The target was a DUF2188 domain-containing protein from Cytophagales.

Target sequence: MWSTTHFPAAMRSLNPSTRAKAIEIANQLLEQGQIDNQKAVAISVDEARRWARKASSEQAWVQARTFA

Starting nanobody, numbered sequentially along the chain: QVQLQESGGGLVQPGSSLRLSCAASGFTFSEYTMAWVRQAPGKGPEWVSSIRDDSSLTWYATSVKGRFSISRDNPSKTLYLQMNSLRPEDSAVYYCARSEVIVGLNSIDYRGQGTQVTVSS

In silico complex, binder last:
């Protein structure tokens, strides 16, 4: 079970919000019991990065509208 | 507005196959993970399977792995679930769902009205 205070080294380079998402996904994958820790972490990092890119793109659009 | 319309359910005998379809509209289908969720009478919802926007990752609940196959056709904005070797415990309303990520019920933000699947001898 991973947490924001105890996470795998592979998540160290992620910003805090993306890392939190990766932890959530990794724990859910592991609870199903179908794959090992290493595979769950790899999938979760990839999924969290994809999620963050979508959120960042939407935020950039909103920010551009408010810039004077 | 997001719209998801399931079809293909029915009453079948154990061991039979069914193919469910889901027509999607109101969003860019090719940018979203999609999922199937089912709910039997008197039970909570159960996640069944998910597929990434580009089909590069599919994921199955242990109870259906090896029997069910999820697929999608992005040009036609359609999600599919091929259900083989159906059992009475597969009887449920099956919902097409849109998801943020590949795993878990809590990632689902929209679902359709559902299609009934009944497996009975």
């Amino acid at each position: 079970m991973w947490s924001t205070t105890h996470f795998p080294a592979a998540m160290r380079s992620l910003n805090p919000s993306t890392r939190a998402k990766a932890i959530e996904i990794a724990n859910q994958l592991l609870e199903q019991g179908q794959i090992d820790n290493q595979k769950a972490v790899a999938i979760s990092v990839d999924e969290a990065r994809r999620w963050a890119r979508k959120a960042s793109s939407e935020q950039a659009w909103v920010q551009a509208r408010t810039f004077a | 507005q997001v719209q998801l319309q399931e079809s293909g359910g029915g009453l079948v005998q154990p061991g039979s196959s069914l193919r469910l379809s889901c027509a999607a509209s109101g969003f860019t289908f090719s940018e979203y993970t999609m999922a199937w969720v089912r709910q039997a009478p008197g039970k909570g919802p159960e996640w069944v399977s998910s597929i990434r926007d580009d089909s590069s990752l599919t994921w199955y609940a242990t109870s259906v792995k090896g029997r069910f196959s999820i697929s999608r056709d992005n040009p036609s904005k359609t999600l599919y679930l091929q259900m083989n070797s159906l059992r009475p415990e597969d009887s449920a309303v099956y919902y097409c769902a849109r998801s943020e990520v590949i795993v878990g019920l809590n990632s689902i933000d929209y679902r359709g009205q559902g299609t009934q699947v009944t497996v009975s001898s």

All structures were computer models, and effects on binding were predicted from them rather than measured.

## Mutant 1: R52Y and G104T

The first mutant combined R52Y in CDR2 with G104T in CDR3, and its predicted binding was weaker than that of its parent, the starting design. The binder's Arg52 had formed salt bridges with target Asp46 and Glu47 while resting against target Arg50, despite their like charges. Gly104 had only grazed target Gln28.

The mutant could not be placed reliably on the target. Losing the positive charge was a plausible cause, although threonine also added bulk where glycine had no side chain. Neither mutation was kept.

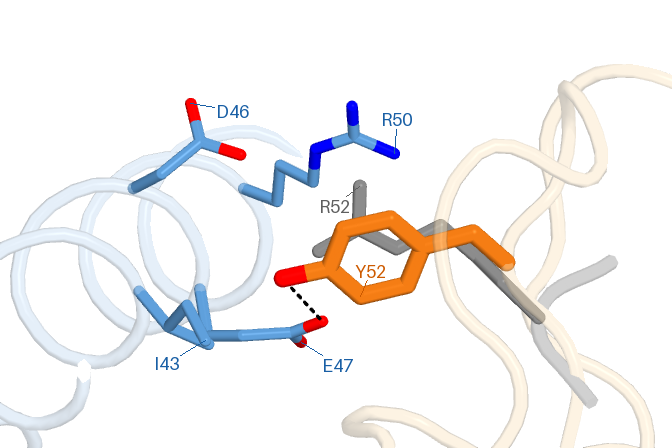
R52Y near target Ile43, Asp46, Glu47 and Arg50, with the old side chain in gray, the new one in orange and target residues in blue. The close-ups each come from a single predicted structure, whose polar contacts are dashed; a bond that most other predictions lack is treated as absent in the text.

## Mutant 2: V101H

V101H, in CDR3, left predicted affinity about the same. Valine had lain against target Ile25 and Trp51, whereas the more polar histidine met Ile25 and Glu47. Elsewhere, binder Trp59 gained contact with target Ile43, but binder Tyr32 lost its hydrogen bond to target Lys54 and binder Val103 lost contact with target Ile25. These changes may have offset one another, and the parent was retained.

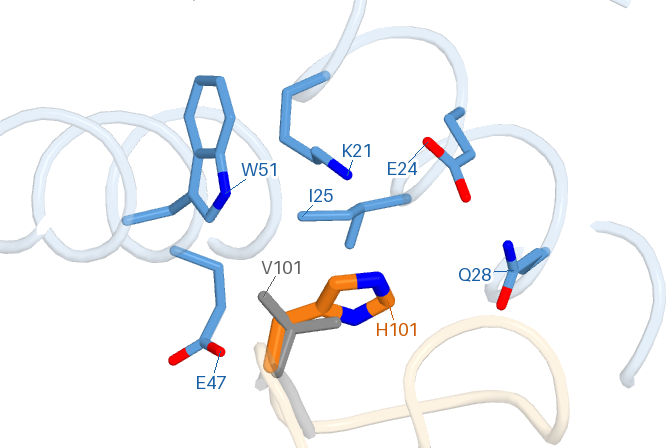
V101H among target residues including Ile25, Glu47 and Trp51.

## Mutant 3: R52E, D53S and V101L

With R52E, D53S and V101L together, predicted affinity decreased sharply. No trustworthy model of the complex emerged, so only the parent's contacts offered clues. Glutamate at 52 would face the acidic target residues Asp46 and Glu47, probably turning attraction into repulsion, and serine could not replace the salt bridge from binder Asp53 to target Arg50. Any effect of the larger leucine at 101 was inseparable from these changes. All three were discarded.

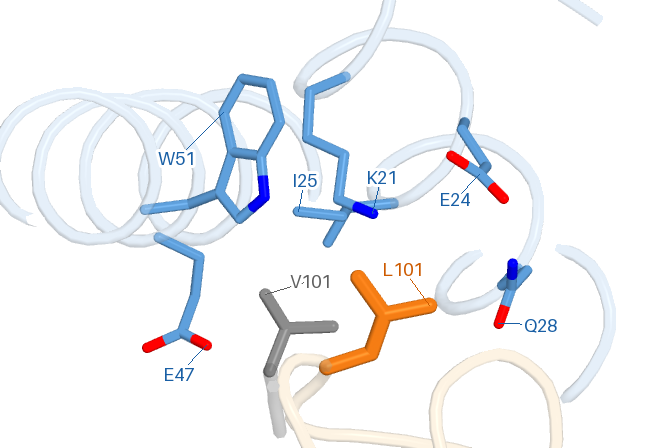
V101L laid onto the parent's pose, near target Ile25, Gln28 and Trp51.

## Mutant 4: V103I

The CDR3 mutation V103I increased predicted affinity. Valine had touched Ile25, Gln28 and Leu29 on a target helix. Isoleucine, one carbon larger, reached further along it, contacting Gln28, Leu29 and Gln32.

The backbone of binder Tyr60 also gained a hydrogen bond to target Gln32, binder Trp59 reached target Ile43, and binder Tyr32 switched its hydrogen bond from target Lys54 to Glu58. The added bulk seemed to improve the fit beyond its own site. This mutant became the parent.

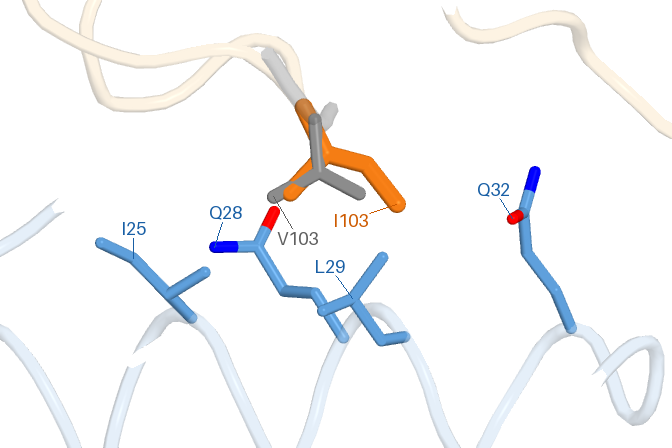
V103I beside target Ile25, Gln28, Leu29 and Gln32.

## Mutant 5: R52K, W59V and V101I

The mutant carrying R52K, W59V and V101I scored far below the new parent and was dropped. Its position on the target was uncertain. Binder Trp59 had covered the hydrophobic target residues Leu29, Ile35 and Ile43 and hydrogen-bonded to Gln32, a role for which valine lacks both the area and a polar group. Lysine preserved the charge at 52, but not the broad guanidinium group that suits neighbouring carboxylates. Either change could have been costly, and V101I was not isolated.

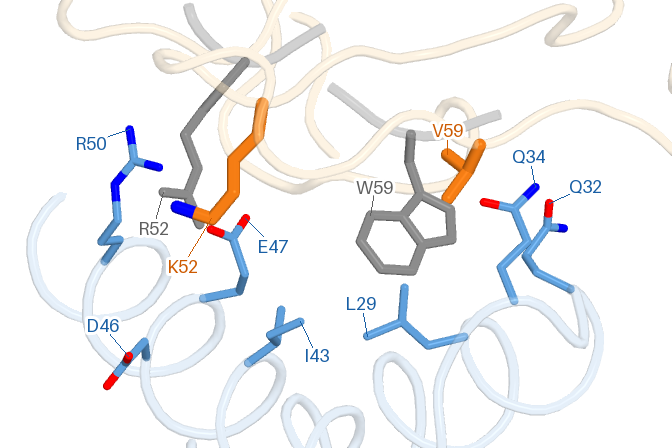
W59V and R52K with target residues including Leu29, Gln32, Ile43, Asp46 and Glu47.

## Mutant 6: N106S

Predicted binding was essentially unchanged by N106S in CDR3. Serine, like asparagine, hydrogen-bonded to target Glu24, suggesting that either small polar side chain could serve. Binder Glu100 lost its hydrogen bond to target Trp51 without an evident net cost. The parent stayed as it was.

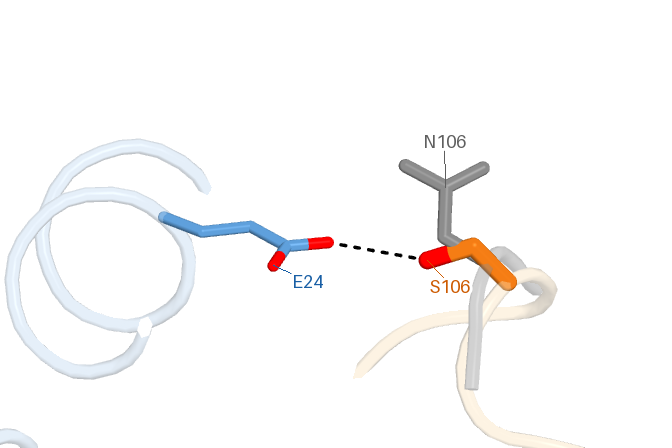
N106S next to target Glu24.

## Mutant 7: E100D, V101H and N106S

Combining E100D, V101H and N106S gave stronger predicted binding. The shorter Asp100 kept the salt bridge to target Lys21 and still leaned on target Trp51, though without glutamate's hydrogen bond. His101 gave up target Trp51, stayed against Ile25 and added a hydrogen bond to Gln28. Ser106 bonded to target Gln28 as well as Glu24, and binder Tyr32 regained its bond to target Lys54.

V101H and N106S had each been neutral alone, when neither bonded to Gln28. Shortening residue 100 may have let the loop form this polar network, but E100D was never tested by itself. All three were carried forward.

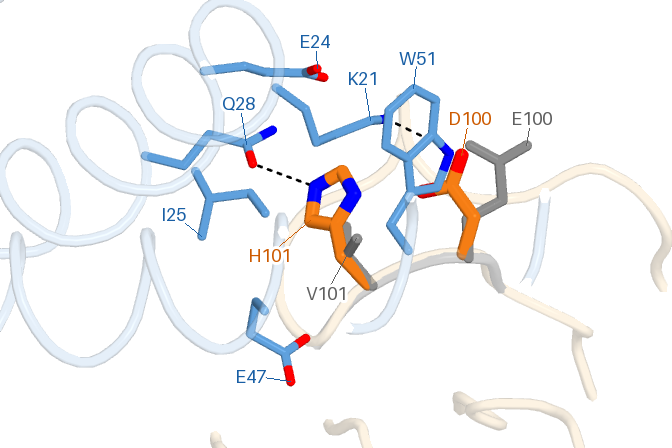
V101H and E100D with target residues including Lys21, Ile25, Gln28 and Trp51.

## Mutant 8: L57I, H101T and S106K

Predicted affinity was much lower after L57I, H101T and S106K. Residue 57 stayed at the fringe of the interface. Thr101 still touched target Ile25 but made no bond to Gln28, and the long Lys106 merely brushed target Glu24, losing serine's hydrogen bonds without forming a salt bridge.

Other losses included the bridge from binder Asp100 to target Lys21. Disruption of the CDR3 polar network was the likeliest explanation, and the mutant was set aside.

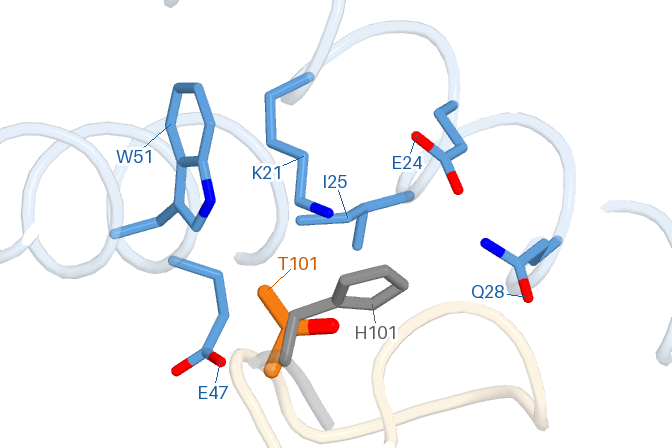
H101T near target Lys21, Glu24, Ile25 and Gln28.

## Mutant 9: R52I and D54L

R52I with D54L made predicted binding far weaker. In the parent, binder Arg52 paired with target Asp46 and Glu47, and binder Asp54 with target Arg50. The mutant had no dependable placement, but hydrophobic side chains would presumably have left this charged patch short of partners. Neither mutation was adopted.

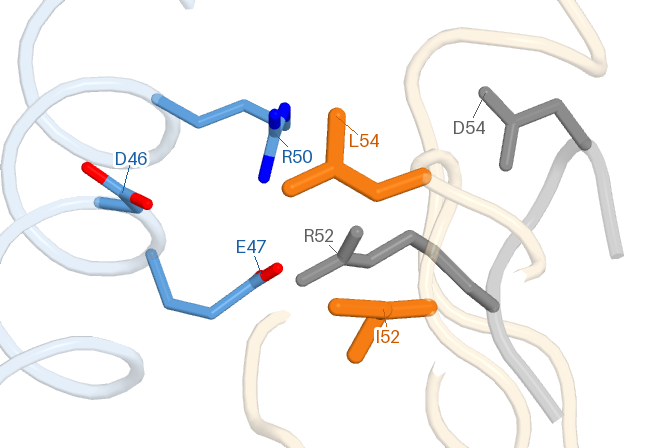
R52I and D54L beside target Asp46, Glu47 and Arg50.

## Mutant 10: L57F and I103V

Pairing L57F with the reversion I103V greatly decreased predicted affinity. Phe57 settled against target Ile43, which leucine had only skimmed, but binder Trp59 lost its own contact there. Val103 retained only target Leu29, and the hydrogen bonds from binder Tyr60 to target Gln32 and binder Tyr32 to target Lys54 disappeared.

New packing around target Gln32 and Gln34 did not compensate. The result agreed with the earlier benefit of isoleucine, although phenylalanine may have added to the loss. The parent was kept.

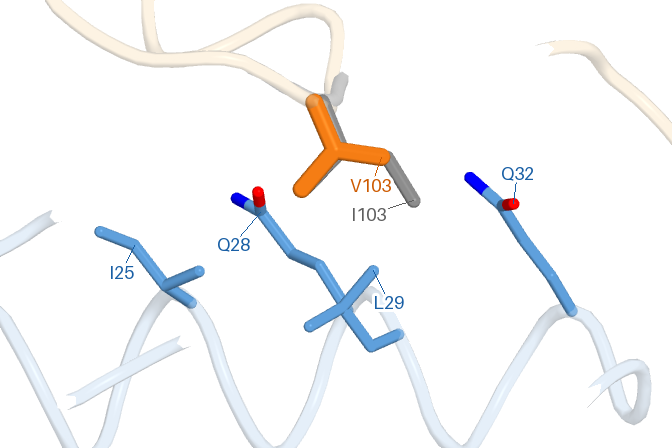
I103V alongside target Ile25, Gln28, Leu29 and Gln32.

## Mutant 11: D100L, I103V and I108V

The combination of D100L, I103V and I108V scored far below the parent and was rejected. Leu100 made no lasting contact, giving up both the salt bridge to target Lys21 and the packing against Trp51. Val103 fell short of target Gln32, while residue 108 had no persistent target contact in either form. Several hydrogen bonds also vanished, including that from binder His101 to target Gln28, so the acid at 100 may have helped to position the loop.

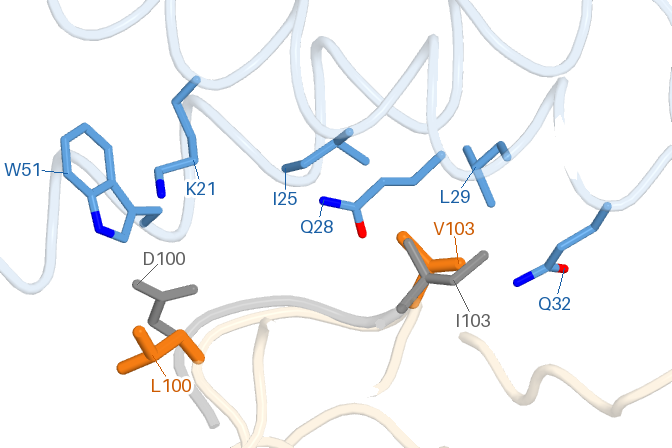
I103V and D100L with target residues including Lys21, Leu29, Gln32 and Trp51.

## Mutant 12: S99A and S107A

Two CDR3 mutations, S99A and S107A, gave higher predicted affinity. Neither position made sustained contact with the target before or after. The gains appeared elsewhere: binder His101 now lay against target Lys21 and hydrogen-bonded to it, and binder Glu31 formed a salt bridge with target Lys54.

Removing the serine hydroxyls may have altered the loop's preferred shape, though the contacts did not reveal how, or which alanine mattered. The double mutant became the parent.

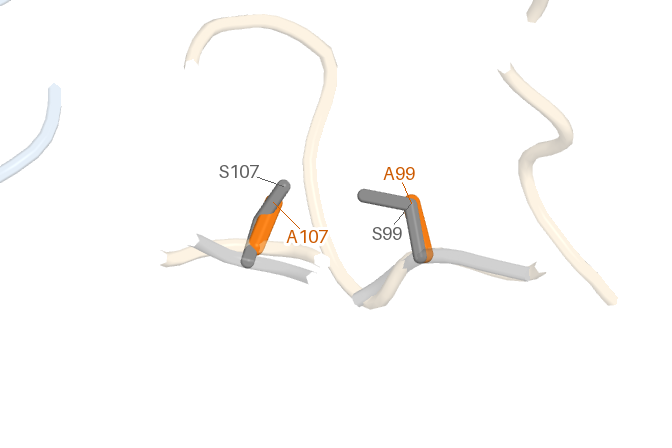
S99A and S107A, with no target residue close enough to be drawn.

## Mutant 13: E31T

The CDR1 mutant E31T scored about level with the parent. Threonine replaced the salt bridge to target Lys54 with a hydrogen bond, suggesting that a neutral polar partner was sufficient here. Glu31 was retained.

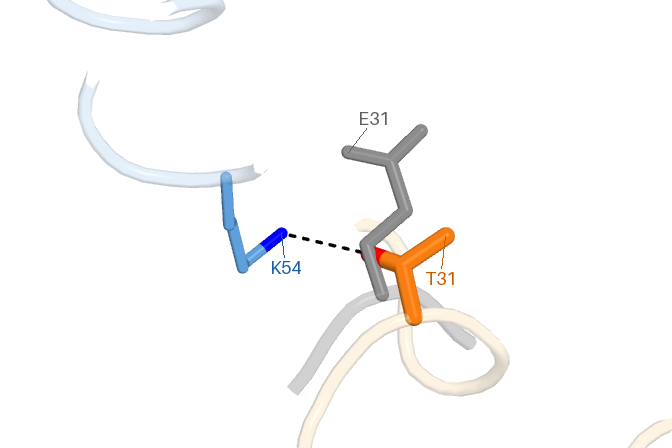
E31T next to target Lys54.

## Mutant 14: A99T and H101V

Predicted binding was much weaker with A99T and H101V. Valine preserved the contact with target Ile25 but could not supply histidine's hydrogen bonds to target Lys21 and Gln28. Binder Ser106 also lost its bond to Gln28, and binder Glu31 traded its salt bridge to target Lys54 for a backbone hydrogen bond. Thr99 had no stable target contact, though its branched side chain could have disturbed the loop. Both mutations were dropped.

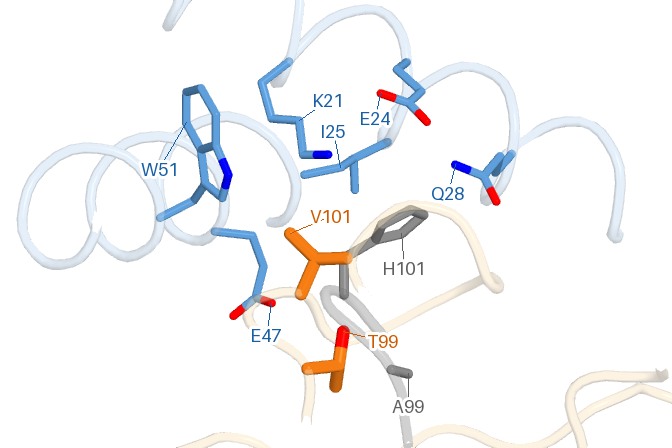
H101V and A99T with target residues including Lys21, Ile25 and Gln28.

## Mutant 15: Y32D, H101G and I103V

Together, Y32D, H101G and I103V caused a large decrease in predicted affinity, and the complex could not be modelled with confidence. Each mutation shrank a contacting side chain. Tyr32 had rested on target Lys54 and bonded to Glu58, while His101 and Ile103 had spanned the target helix from Lys21 to Gln32. Probably too much complementary surface was removed, and the parent stood.

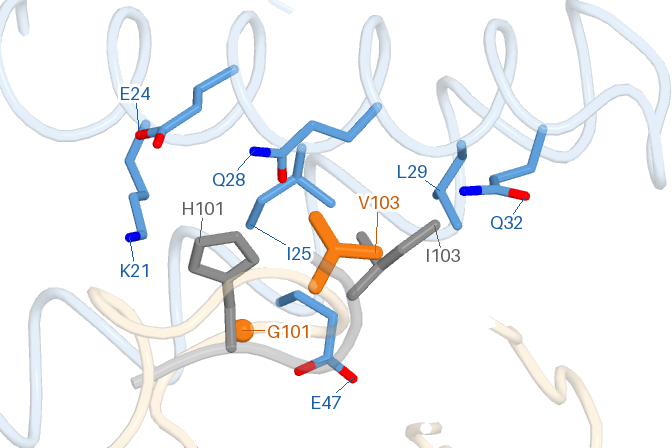
I103V and H101G near target Lys21, Ile25, Gln28, Leu29 and Gln32.

## Mutant 16: D100E, H101V and I103V

D100E, H101V and I103V restored three starting residues, and predicted affinity was far lower. Glu100 kept the salt bridge to target Lys21 but left Trp51, Val101 held only target Ile25, and Val103 touched target Ile25 in place of Gln32. Hydrogen bonds from the binder's framework residues Tyr60 and Thr62, to target Gln32 and Gln34 respectively, were also lost. The Lys21 bridge and hydrophobic packing were apparently not enough to preserve the fit, so the reversions were discarded.

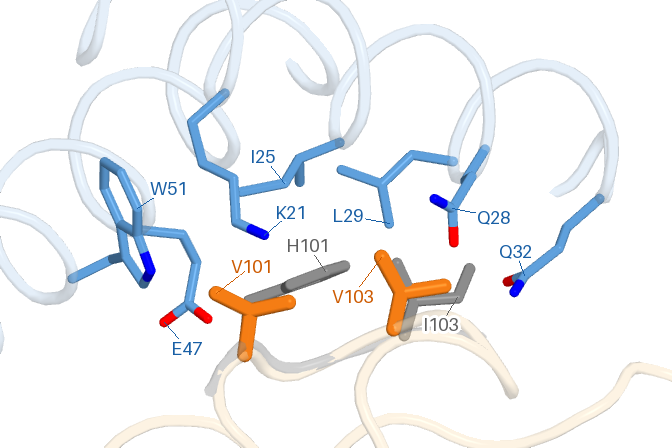
H101V and I103V with target residues including Lys21, Ile25, Gln28 and Gln32.

## Mutant 17: H101G

On its own, H101G made predicted binding far weaker and left the binder's placement unresolved. Glycine removed the ring that had fitted against target Lys21 and Ile25 and hydrogen-bonded to Lys21 and Gln28. It may also have made CDR3 more flexible. This single mutation isolated the importance of position 101, where histidine was kept.

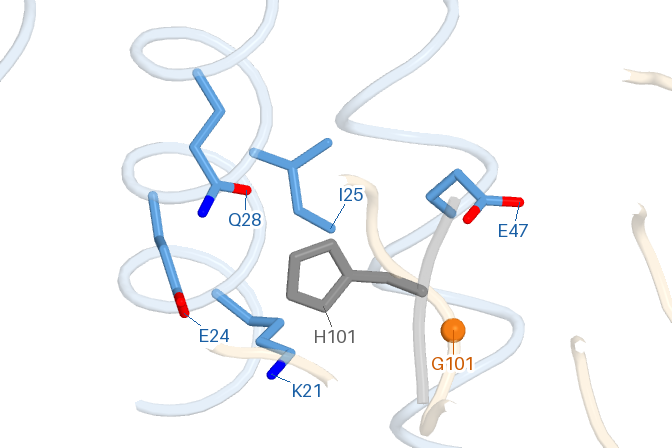
H101G laid onto the parent's pose, near target Lys21, Ile25 and Gln28.

## Mutant 18: R52Q

The R52Q mutant scored far below the parent and was not kept. Glutamine still lay against target Arg50, but offered only hydrogen bonds to Asp46 and Glu47 in place of salt bridges. Relieving the like-charge pairing with Arg50 evidently did not repay that loss. Binder Glu31 also lost its bridge to target Lys54, but E31T had tolerated this, making the missing charge at 52 the more likely cause.

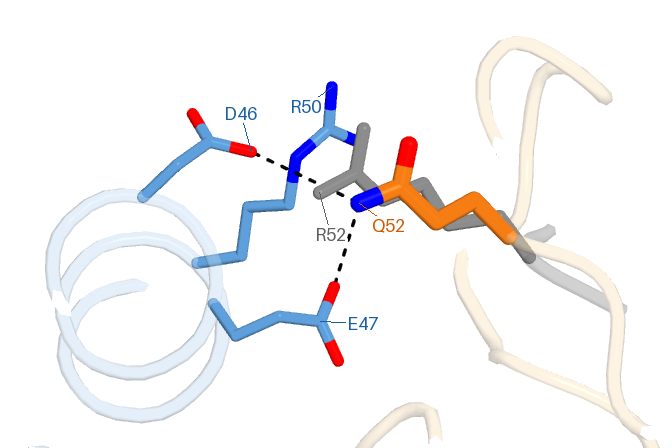
R52Q beside target Asp46, Glu47 and Arg50.

## The final design and what the predictions favored

The best design was mutant 12, which carried S99A, E100D, V101H, V103I, N106S and S107A. Its predicted binding was far stronger than the starting nanobody's, and its interface was modelled with confidence.

Final sequence: QVQLQESGGGLVQPGSSLRLSCAASGFTFSEYTMAWVRQAPGKGPEWVSSIRDDSSLTWYATSVKGRFSISRDNPSKTLYLQMNSLRPEDSAVYYCARADHIIGLSAIDYRGQGTQVTVSS

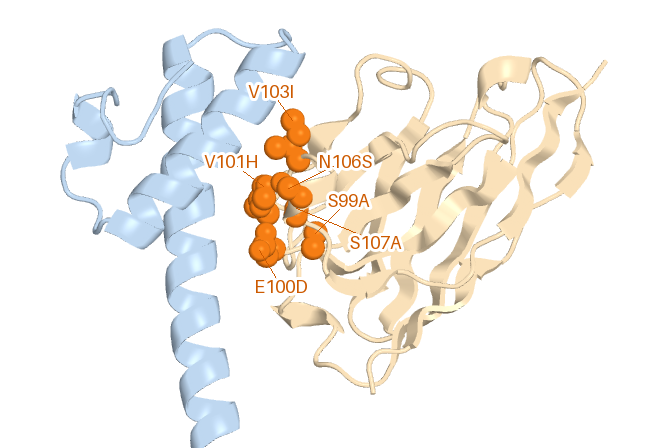
The whole final complex, with the target in pale blue, the binder in pale orange and side chains that differ from the start as orange spheres.

In CDR2, the predictions favored complementary charges: Arg52 facing target Asp46 and Glu47, with Asp53 and Asp54 facing target Arg50. The large aromatic Trp59 covered target Leu29, Ile35 and Ile43, and nearby framework residues hydrogen-bonded to target Gln32 and Gln34. Of these positions, only 52 was tested alone.

In CDR3, they favored an acid at 100 for target Lys21, histidine at 101 to combine packing with hydrogen bonding, isoleucine at 103 to reach target Gln32, and a small polar residue at 106 for target Glu24 and Gln28. The alanines at 99 and 107 seemed to help indirectly. In CDR1, Tyr32 engaged target Lys54 and Glu58, and position 31 accepted either glutamate or threonine.

The predictions argued most directly against neutralizing Arg52, removing the side chain at 101 or shortening Ile103. On the less certain evidence of combined mutations, they also discouraged shrinking Trp59 or Tyr32, placing lysine at 106, and replacing the binder's salt-bridging acids with hydrophobic residues.